Scientist: The starting design is an 89-residue minibinder against an S-protein homolog from Striga.

Target sequence: MLRATNILYLTSFFLLFSSLFYRGESCFFTTKVIVNFVNYLPQNDSKPLYVYCASKDDNLGNHTLAAYGDSWGFNFCPIPFTTLFYCDLNWGELFMSLHAYDAKWIYNPCDIYAQKIECTWNVVDAGANLPGGEYHPWEAYQ

Starting binder: DILEAFERRFSDENLDRFAEERLSALPPEEINFDTVAARMEEFEAELMAFYLANIGELSPEEAAELRAKAQRATRLMHQKLVERLREAQ

Folding the sequences together gives this model.
Amino acid sequence: MLRATNILYLTSFFLLFSSLFYRGESCFFTTKVIVNFVNYLPQNDSKPLYVYCASKDDNLGNHTLAAYGDSWGFNFCPIPFTTLFYCDLNWGELFMSLHAYDAKWIYNPCDIYAQKIECTWNVVDAGANLPGGEYHPWEAYQ
Amino acid sequence: DILEAFERRFSDENLDRFAEERLSALPPEEINFDTVAARMEEFEAELMAFYLANIGELSPEEAAELRAKAQRATRLMHQKLVERLREAQ
């Protein structure tokens, strides 16, 4: 006797795979962009890294990177000269705001590959940076 | 062959010509993010027109290869438009 619960789980897995597959598919004509944040902060004060990201159309919410080497990211199909993702980073009493991806960058600081563009932000005690980009220092709340 | 036709239509020389011809009528002060974005939209429309005209005659493998070529052409066109924008500033 098949249970309705088993059928629901299989359907849910299929829908989740379909959703992840759609999010992982190539963009139609643009190159997929992947933005990542990697927590390389010192572990000695046990404060997690909080990352909040949004664009005009998408709110990606808050994400907690608690351990050294923890990462979080997202991907999207950019609209050339238009797409912008802002991110706010919080670590204890320190914060920063940055353009995690900006389609108006004259000089692209991300890694460009044949099938993807990777914007991996390394977050360290002095600040955050992209491999080809400028360093963004922390700011302190009052 | 459709893939060869794509390569001829969207060759590096023809991408350069597109960028030059579509911006040369503008004075340099009118070459800005809004105008290069508009040219990029026109280019993407040409890619879409080519894709739609030919997709029904392509195997799945050929269609995937056409999409990869179009993605490369889009990256190259973006770079060429950025170069024109930089030169105008």

How does it sit?

Colleague: All structures and outcomes here are computed predictions, not measurements. The binder lays helices 3 and 4 against target loops. Its M48, Y51 and R67 meet a patch around target F28 and F29, while its F33, M40, H78 and V82 meet another around target P80, F81 and I106. Each mutant is built on the best design so far, the reference, and compared with it.

Scientist: Binder T74 touches target F29 and T30 and hydrogen-bonds to the F29 backbone. Give a verdict on T74K: tighter, looser, or same binding?

Colleague: Much looser, by prediction. No reliable pose emerges. A long, charged lysine probably suits the greasy surface beside target F29 poorly.

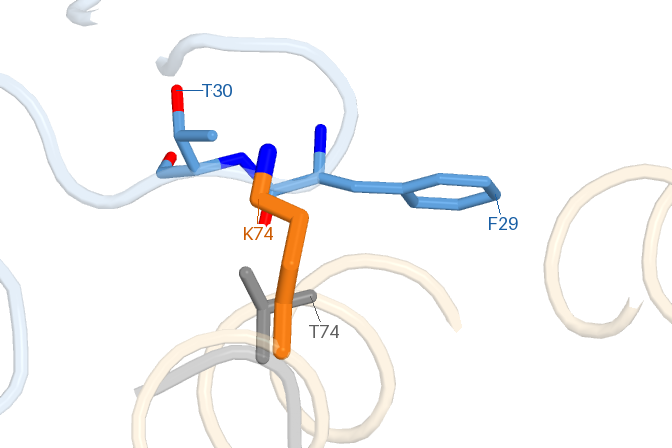
T74K beside target F29 and T30, with the old side chain gray, the new one orange and target residues blue. In every panel, a dashed line is a polar contact in that particular model; a bond that most other predictions lack is treated as absent in the text.

Scientist: Binder R75 hydrogen-bonds to target T31 and the A114 backbone, H78 contacts target P80 and F81, and L85 contacts target I106. After R75K, H78L and L85W, is binding more or less avid?

Colleague: Far less avid in the prediction, with no dependable placement. Altered polar groups or tryptophan's bulk could be responsible, but the mutations can't be separated.

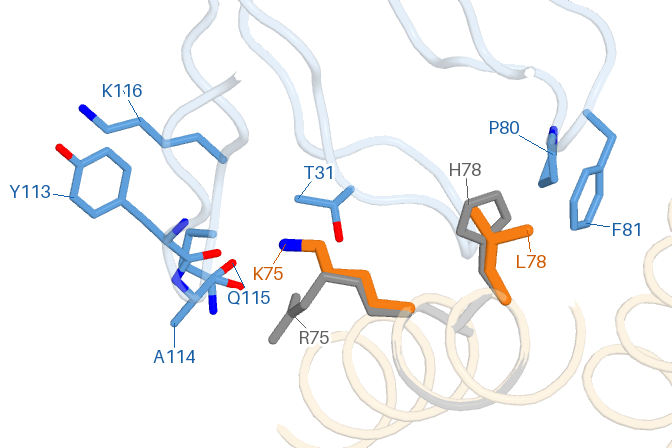
H78L and R75K with target T31, P80, F81 and A114.

Scientist: Binder V36 rests on target F81, and T74 on target F29 and T30. Will V36Y with T74Y let the binder engage more strongly?

Colleague: No, much less strongly, as modelled. The pose becomes uncertain. Two large rings replacing small side chains may crowd the interface.

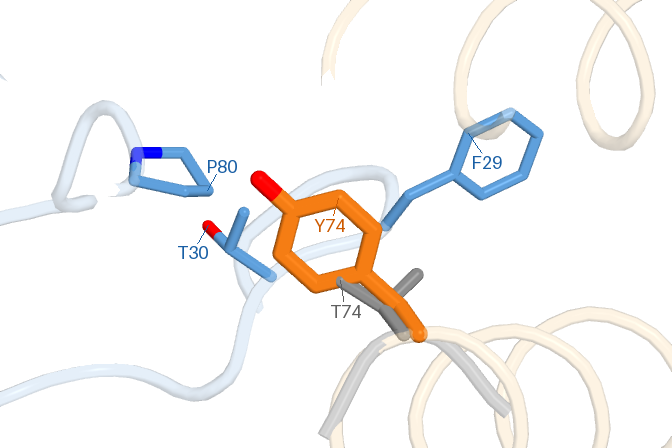
T74Y near target F29, T30 and P80.

Scientist: Binder M77, on helix 4, has no consistent target contact. Your verdict on M77F?

Colleague: Predicted tighter, so it becomes the reference. F77 makes no consistent contact either. Binder L85 now reaches target F81, while T74 loses its hydrogen bond to the target's F29 backbone and R75 its bond to target T31. The contacts don't explain the gain; perhaps the ring improves the binder's internal packing.

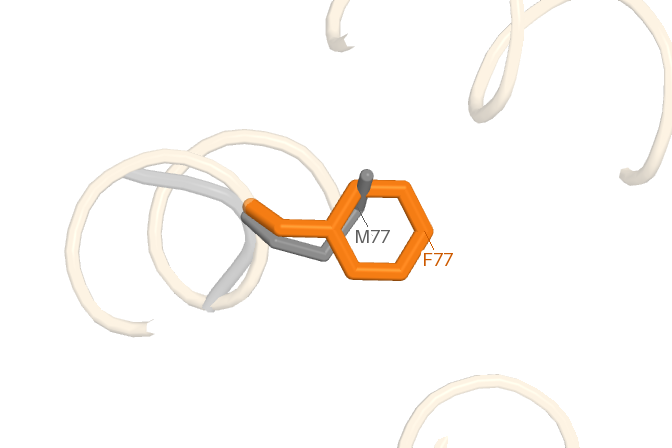
M77F, with no target residue close enough to be drawn.

Scientist: Binder F33 lies against target F81, K104 and I106. After F33G, does it bind more or less avidly?

Colleague: Far less avidly, the prediction suggests, and no convincing complex forms. Glycine removes the ring spanning those residues and may also loosen helix 3.

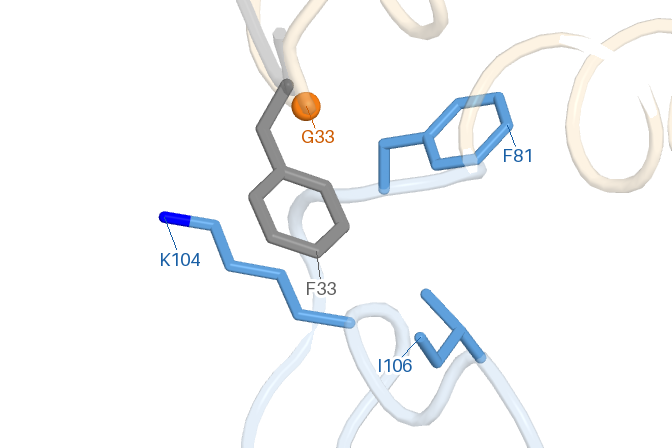
F33G with target F81, K104 and I106.

Scientist: Take F33 again, along with binder L85, which touches target F81 and I106. Binder R67 lies on target F28 and hydrogen-bonds to S26 and the C27 and F28 backbone. Will F33L, R67Q and L85F strengthen engagement?

Colleague: No, it is predicted to weaken greatly, leaving no trustworthy pose. Both patches change at once, so the cause is unclear.

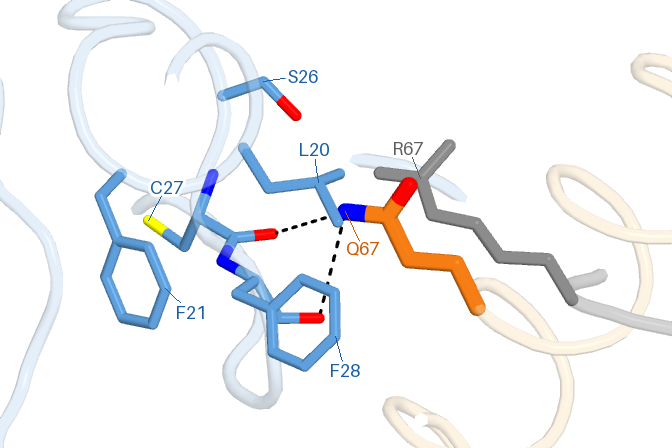
R67Q near target S26, C27 and F28.

Scientist: And R67P alone, replacing that same arginine at target S26, C27 and F28: tighter, looser, or the same?

Colleague: Computed to be much looser. P67 has no lasting target contact. Binder Q71 also loses a hydrogen bond to the target's F28 backbone, though T74 regains its bond to F29. Proline cannot donate hydrogen bonds and probably distorts helix 4.

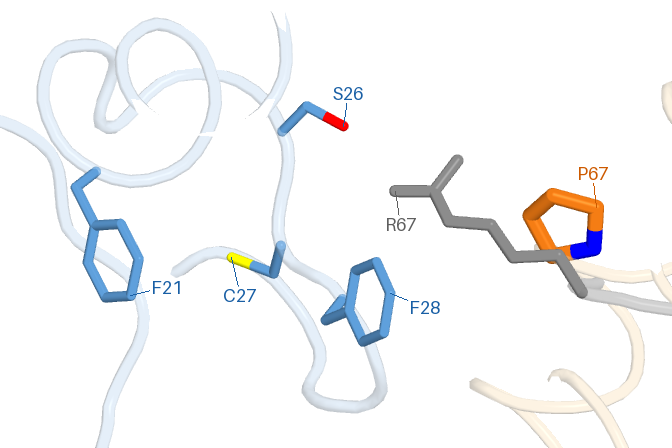
R67P near target S26, C27 and F28.

Scientist: Binder F33 and binder L81 both touch the target's F81. After F33Y and L81F, is binding more or less avid?

Colleague: Expected to be far less avid, with no settled pose. The added hydroxyl or the extra ring might disturb a close fit around that target phenylalanine.

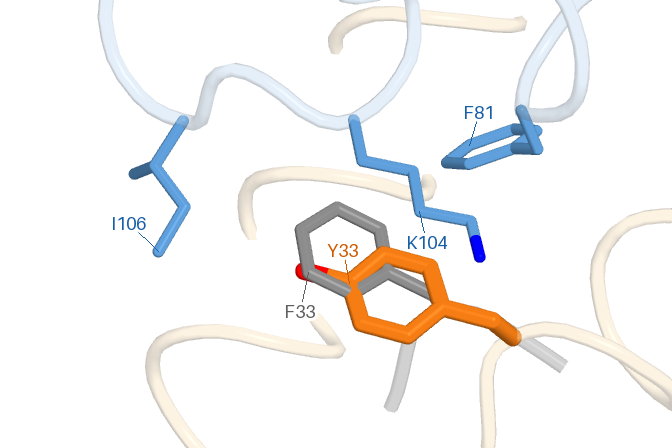
F33Y with target F81, K104 and I106.

Scientist: Binder V36 touches target F81. R67 and Q71 both hydrogen-bond to the target's C27 and F28 backbone, and Q71 also touches F29. Will V36F, R67W and Q71I make it engage more strongly?

Colleague: No, far less strongly by prediction, and its placement is unreliable. Plausibly the backbone loses its polar partners, though bulk at binder position 36 could matter too.

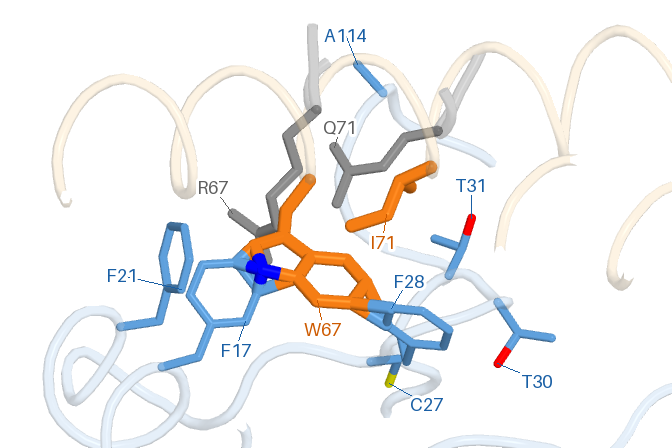
R67W and Q71I near target C27, F28 and T30.

Scientist: What is the verdict on Q71Y alone, changing that glutamine at target C27, F28 and F29?

Colleague: Looser, as modelled. Y71 lies against target F28, F29 and T30 and keeps the F28 backbone bond, but loses the one to C27. Binder R75 gains a bond to the target's Y113 backbone. The wider packing apparently doesn't repay a poorer polar fit.

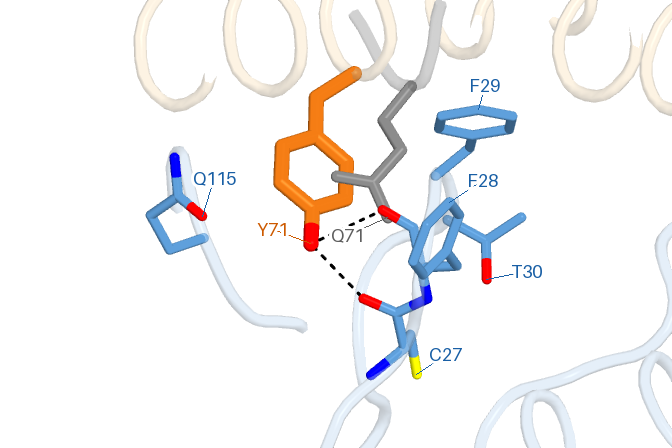
Q71Y with target C27, F28, F29 and T30.

Scientist: Binder F33 spans target F81, K104 and I106, and R75 hydrogen-bonds to the target's A114 backbone. More or less avid after F33W and R75L?

Colleague: Less avid, the prediction says. W33 keeps the same partners, while L75 only grazes target T31 and I117. Binder Q71, T74 and H78 gain bonds to the target backbone, but R86 loses one, and T74 and L85 slip off target F29 and F81, respectively. Either mutation could drive this unhelpful rearrangement.

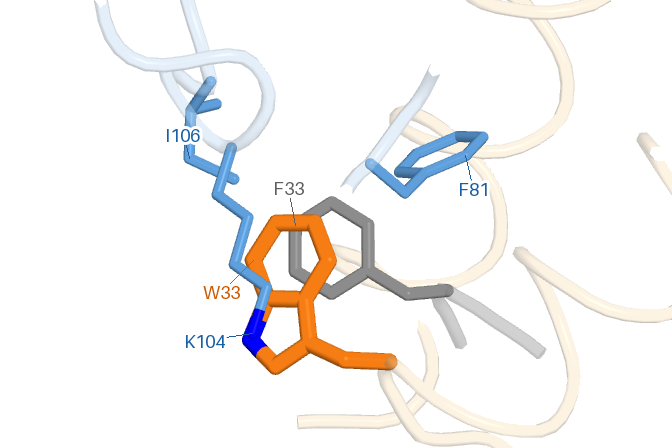
F33W with target F81, K104 and I106.

Scientist: Binder Q71 bonds to the target's C27 and F28 backbone, and L85 touches target F81 and I106. Binder R86 contacts target I106 and Y107 and bonds to the I106 backbone. Will Q71E, L85F and R86E strengthen engagement?

Colleague: No, the computed binding is far weaker, without a credible pose. Glutamate normally cannot donate hydrogen bonds to backbone carbonyls, which may contribute, but no mutation is isolated.

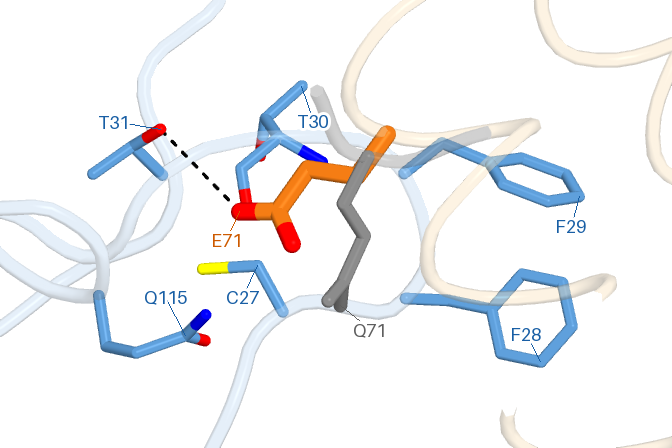
Q71E near target C27, F28 and F29.

Scientist: Binder M48 touches target F28 and F29, T74 touches target F29, and V82 touches target F81 and I106. Your verdict on M48F, T74L and V82M?

Colleague: Predicted much looser, with no clear docking position. All the replacements are hydrophobic but larger, so shape may matter as much as greasiness.

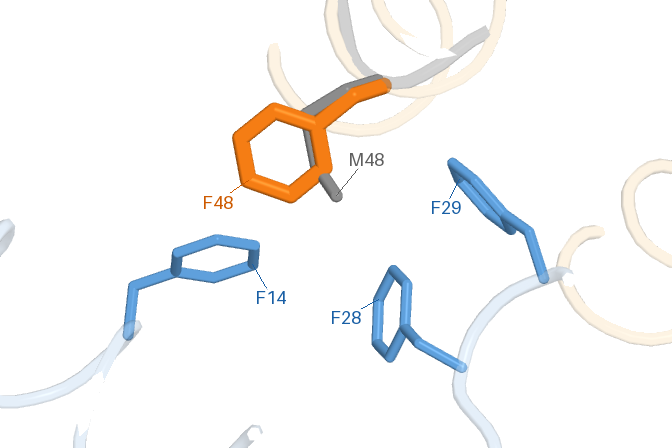
M48F near target F14, F28 and F29.

Scientist: Binder M40 sits against target P80 and F81. After M40I, does it bind more or less avidly?

Colleague: Far less avidly, as computed, and the pose is no longer dependable. Isoleucine is shorter and branches near the backbone, so it probably cannot follow methionine's flexible path.

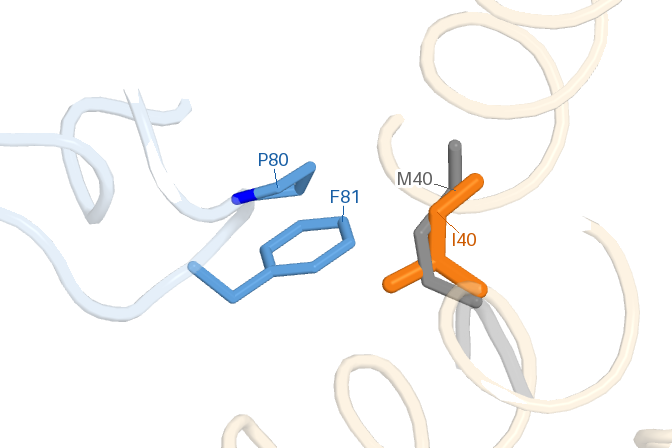
M40I beside target P80 and F81.

Scientist: Alongside that methionine, take binder L47, on target F29, and Y51, on target F28. Will M40E, L47Y and Y51R let it engage more strongly?

Colleague: No, much less strongly in the prediction, which finds no reliable arrangement. Placing charges against both hydrophobic patches is a likely cost, though the individual effects are unknown.

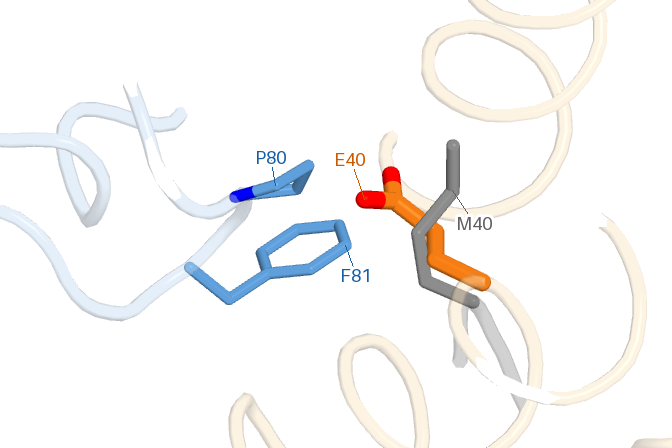
M40E beside target P80 and F81.

Scientist: Binder T74 touches target F29, while R86 contacts target I106 and Y107 and bonds to the I106 backbone. T74H with R86L: tighter, looser, or the same?

Colleague: Modelled as tighter, so both join M77F in the reference. H74 touches target F29 and P80, and L86 keeps only packing against target I106. Binder R75 loses its bond to target A114, and L85 leaves target F81. A compact ring may bridge the patches, or leucine may suit I106 better; neither can take sole credit.

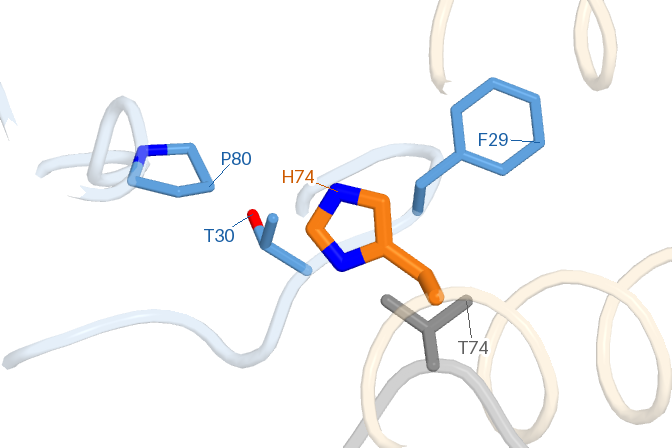
T74H with target F29, T30 and P80.

Scientist: Binder F33 covers target F81, K104 and I106, V36 touches target F81, and L47 touches target F29. More or less avid after F33H, V36A and L47M?

Colleague: Predicted less avid. A36 and M47 keep their partners, but H33 touches only target K104. Binder V82 loses target I106, while L85 regains target F81. Thinner hydrophobic cover on this patch is a plausible cause.

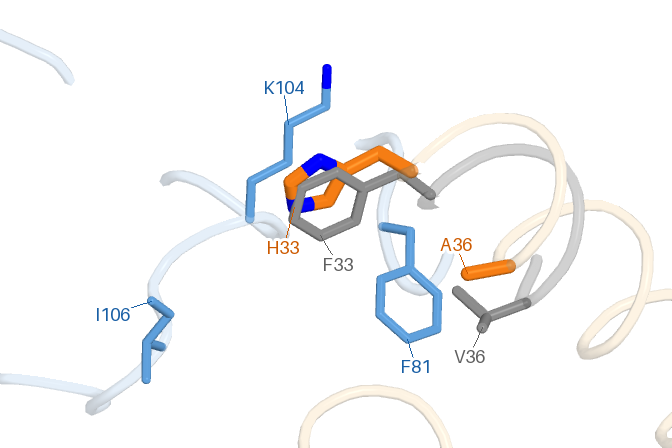
F33H and V36A with target F81, K104 and I106.

Scientist: Binder L47 and Q71 touch target F29, with Q71 bonding to the F28 backbone. Binder R67 touches target F28 and bonds to S26 and the C27 backbone. Will L47M, R67Q and Q71R strengthen engagement?

Colleague: Yes, the prediction is stronger binding, and the reference takes all three. M47 and R71 touch target F29, and R71 bonds to the backbone of both C27 and F28. Q67 lies on target F28 and bonds to its backbone. Swapping arginine and glutamine may position the donors better, though methionine could contribute. R67Q and L47M each appeared in a losing mutant, so context seems to matter.

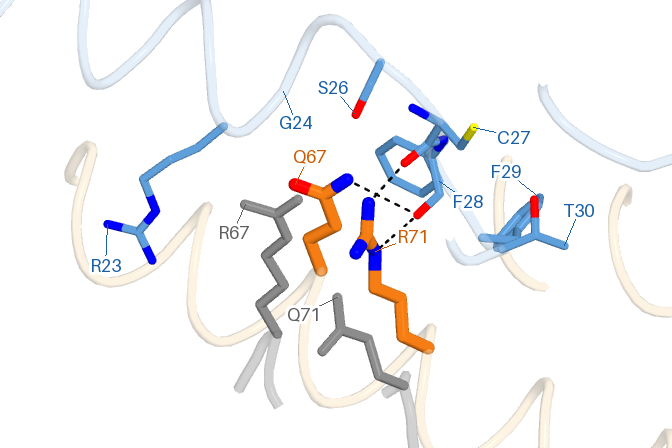
Q71R and R67Q with target S26, C27, F28 and F29.

Scientist: Binder R71 now holds that C27 and F28 backbone, and F33 still spans target F81, K104 and I106. Your verdict on F33H with R71Q?

Colleague: Looser, by prediction. H33 again touches only target K104, and Q71 keeps target F28 and F29 but loses the C27 bond. Binder L85 picks up target F81. Both patches give something up, so either mutation may be responsible.

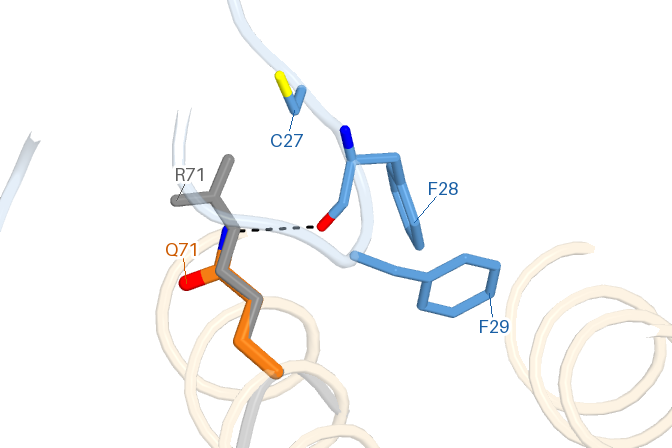
R71Q with target C27, F28 and F29.

Scientist: Which design comes out best overall?

Colleague: The one carrying L47M, R67Q, Q71R, T74H, M77F and R86L. It is predicted to bind far better than the start, with a confidently modelled interface.

Final binder: DILEAFERRFSDENLDRFAEERLSALPPEEINFDTVAARMEEFEAEMMAFYLANIGELSPEEAAELQAKARRAHRLFHQKLVERLLEAQ

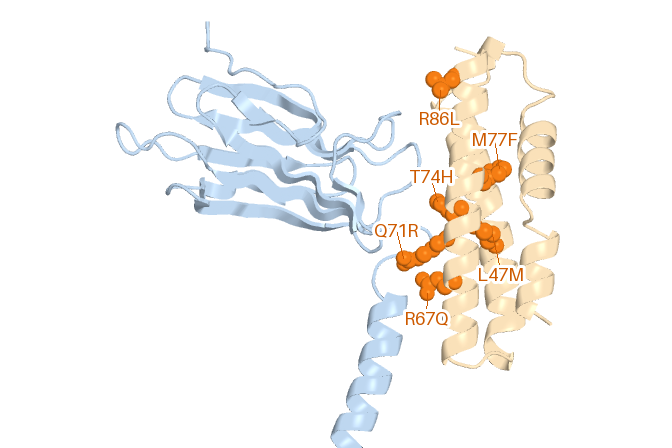
The final complex, with the target pale blue, the binder pale orange and side chains that differ from the start as orange spheres.

Scientist: So what does this target want from a binder?

Colleague: The predictions favor close, largely hydrophobic cover of both patches. Around target P80, F81 and I106, that means the binder's aromatic F33 and flexible M40, supported by V36, H78, L81, V82 and L86. Around target F28 and F29, it means binder M47, M48, Y51, A70 and a compact ring at H74. The target's C27 and F28 backbone appears to want hydrogen-bond donors, best supplied here by binder Q67 and R71. Phenylalanine at binder position 77 helps, apparently indirectly.

The clearest things to avoid in the binder are glycine at 33, isoleucine at 40, proline at 67, tyrosine at 71 and lysine at 74, each unfavorable alone. Other replacements of F33, glutamates at the interface and several enlarged side chains at once also fare poorly in the predictions, though that evidence comes from combined mutations.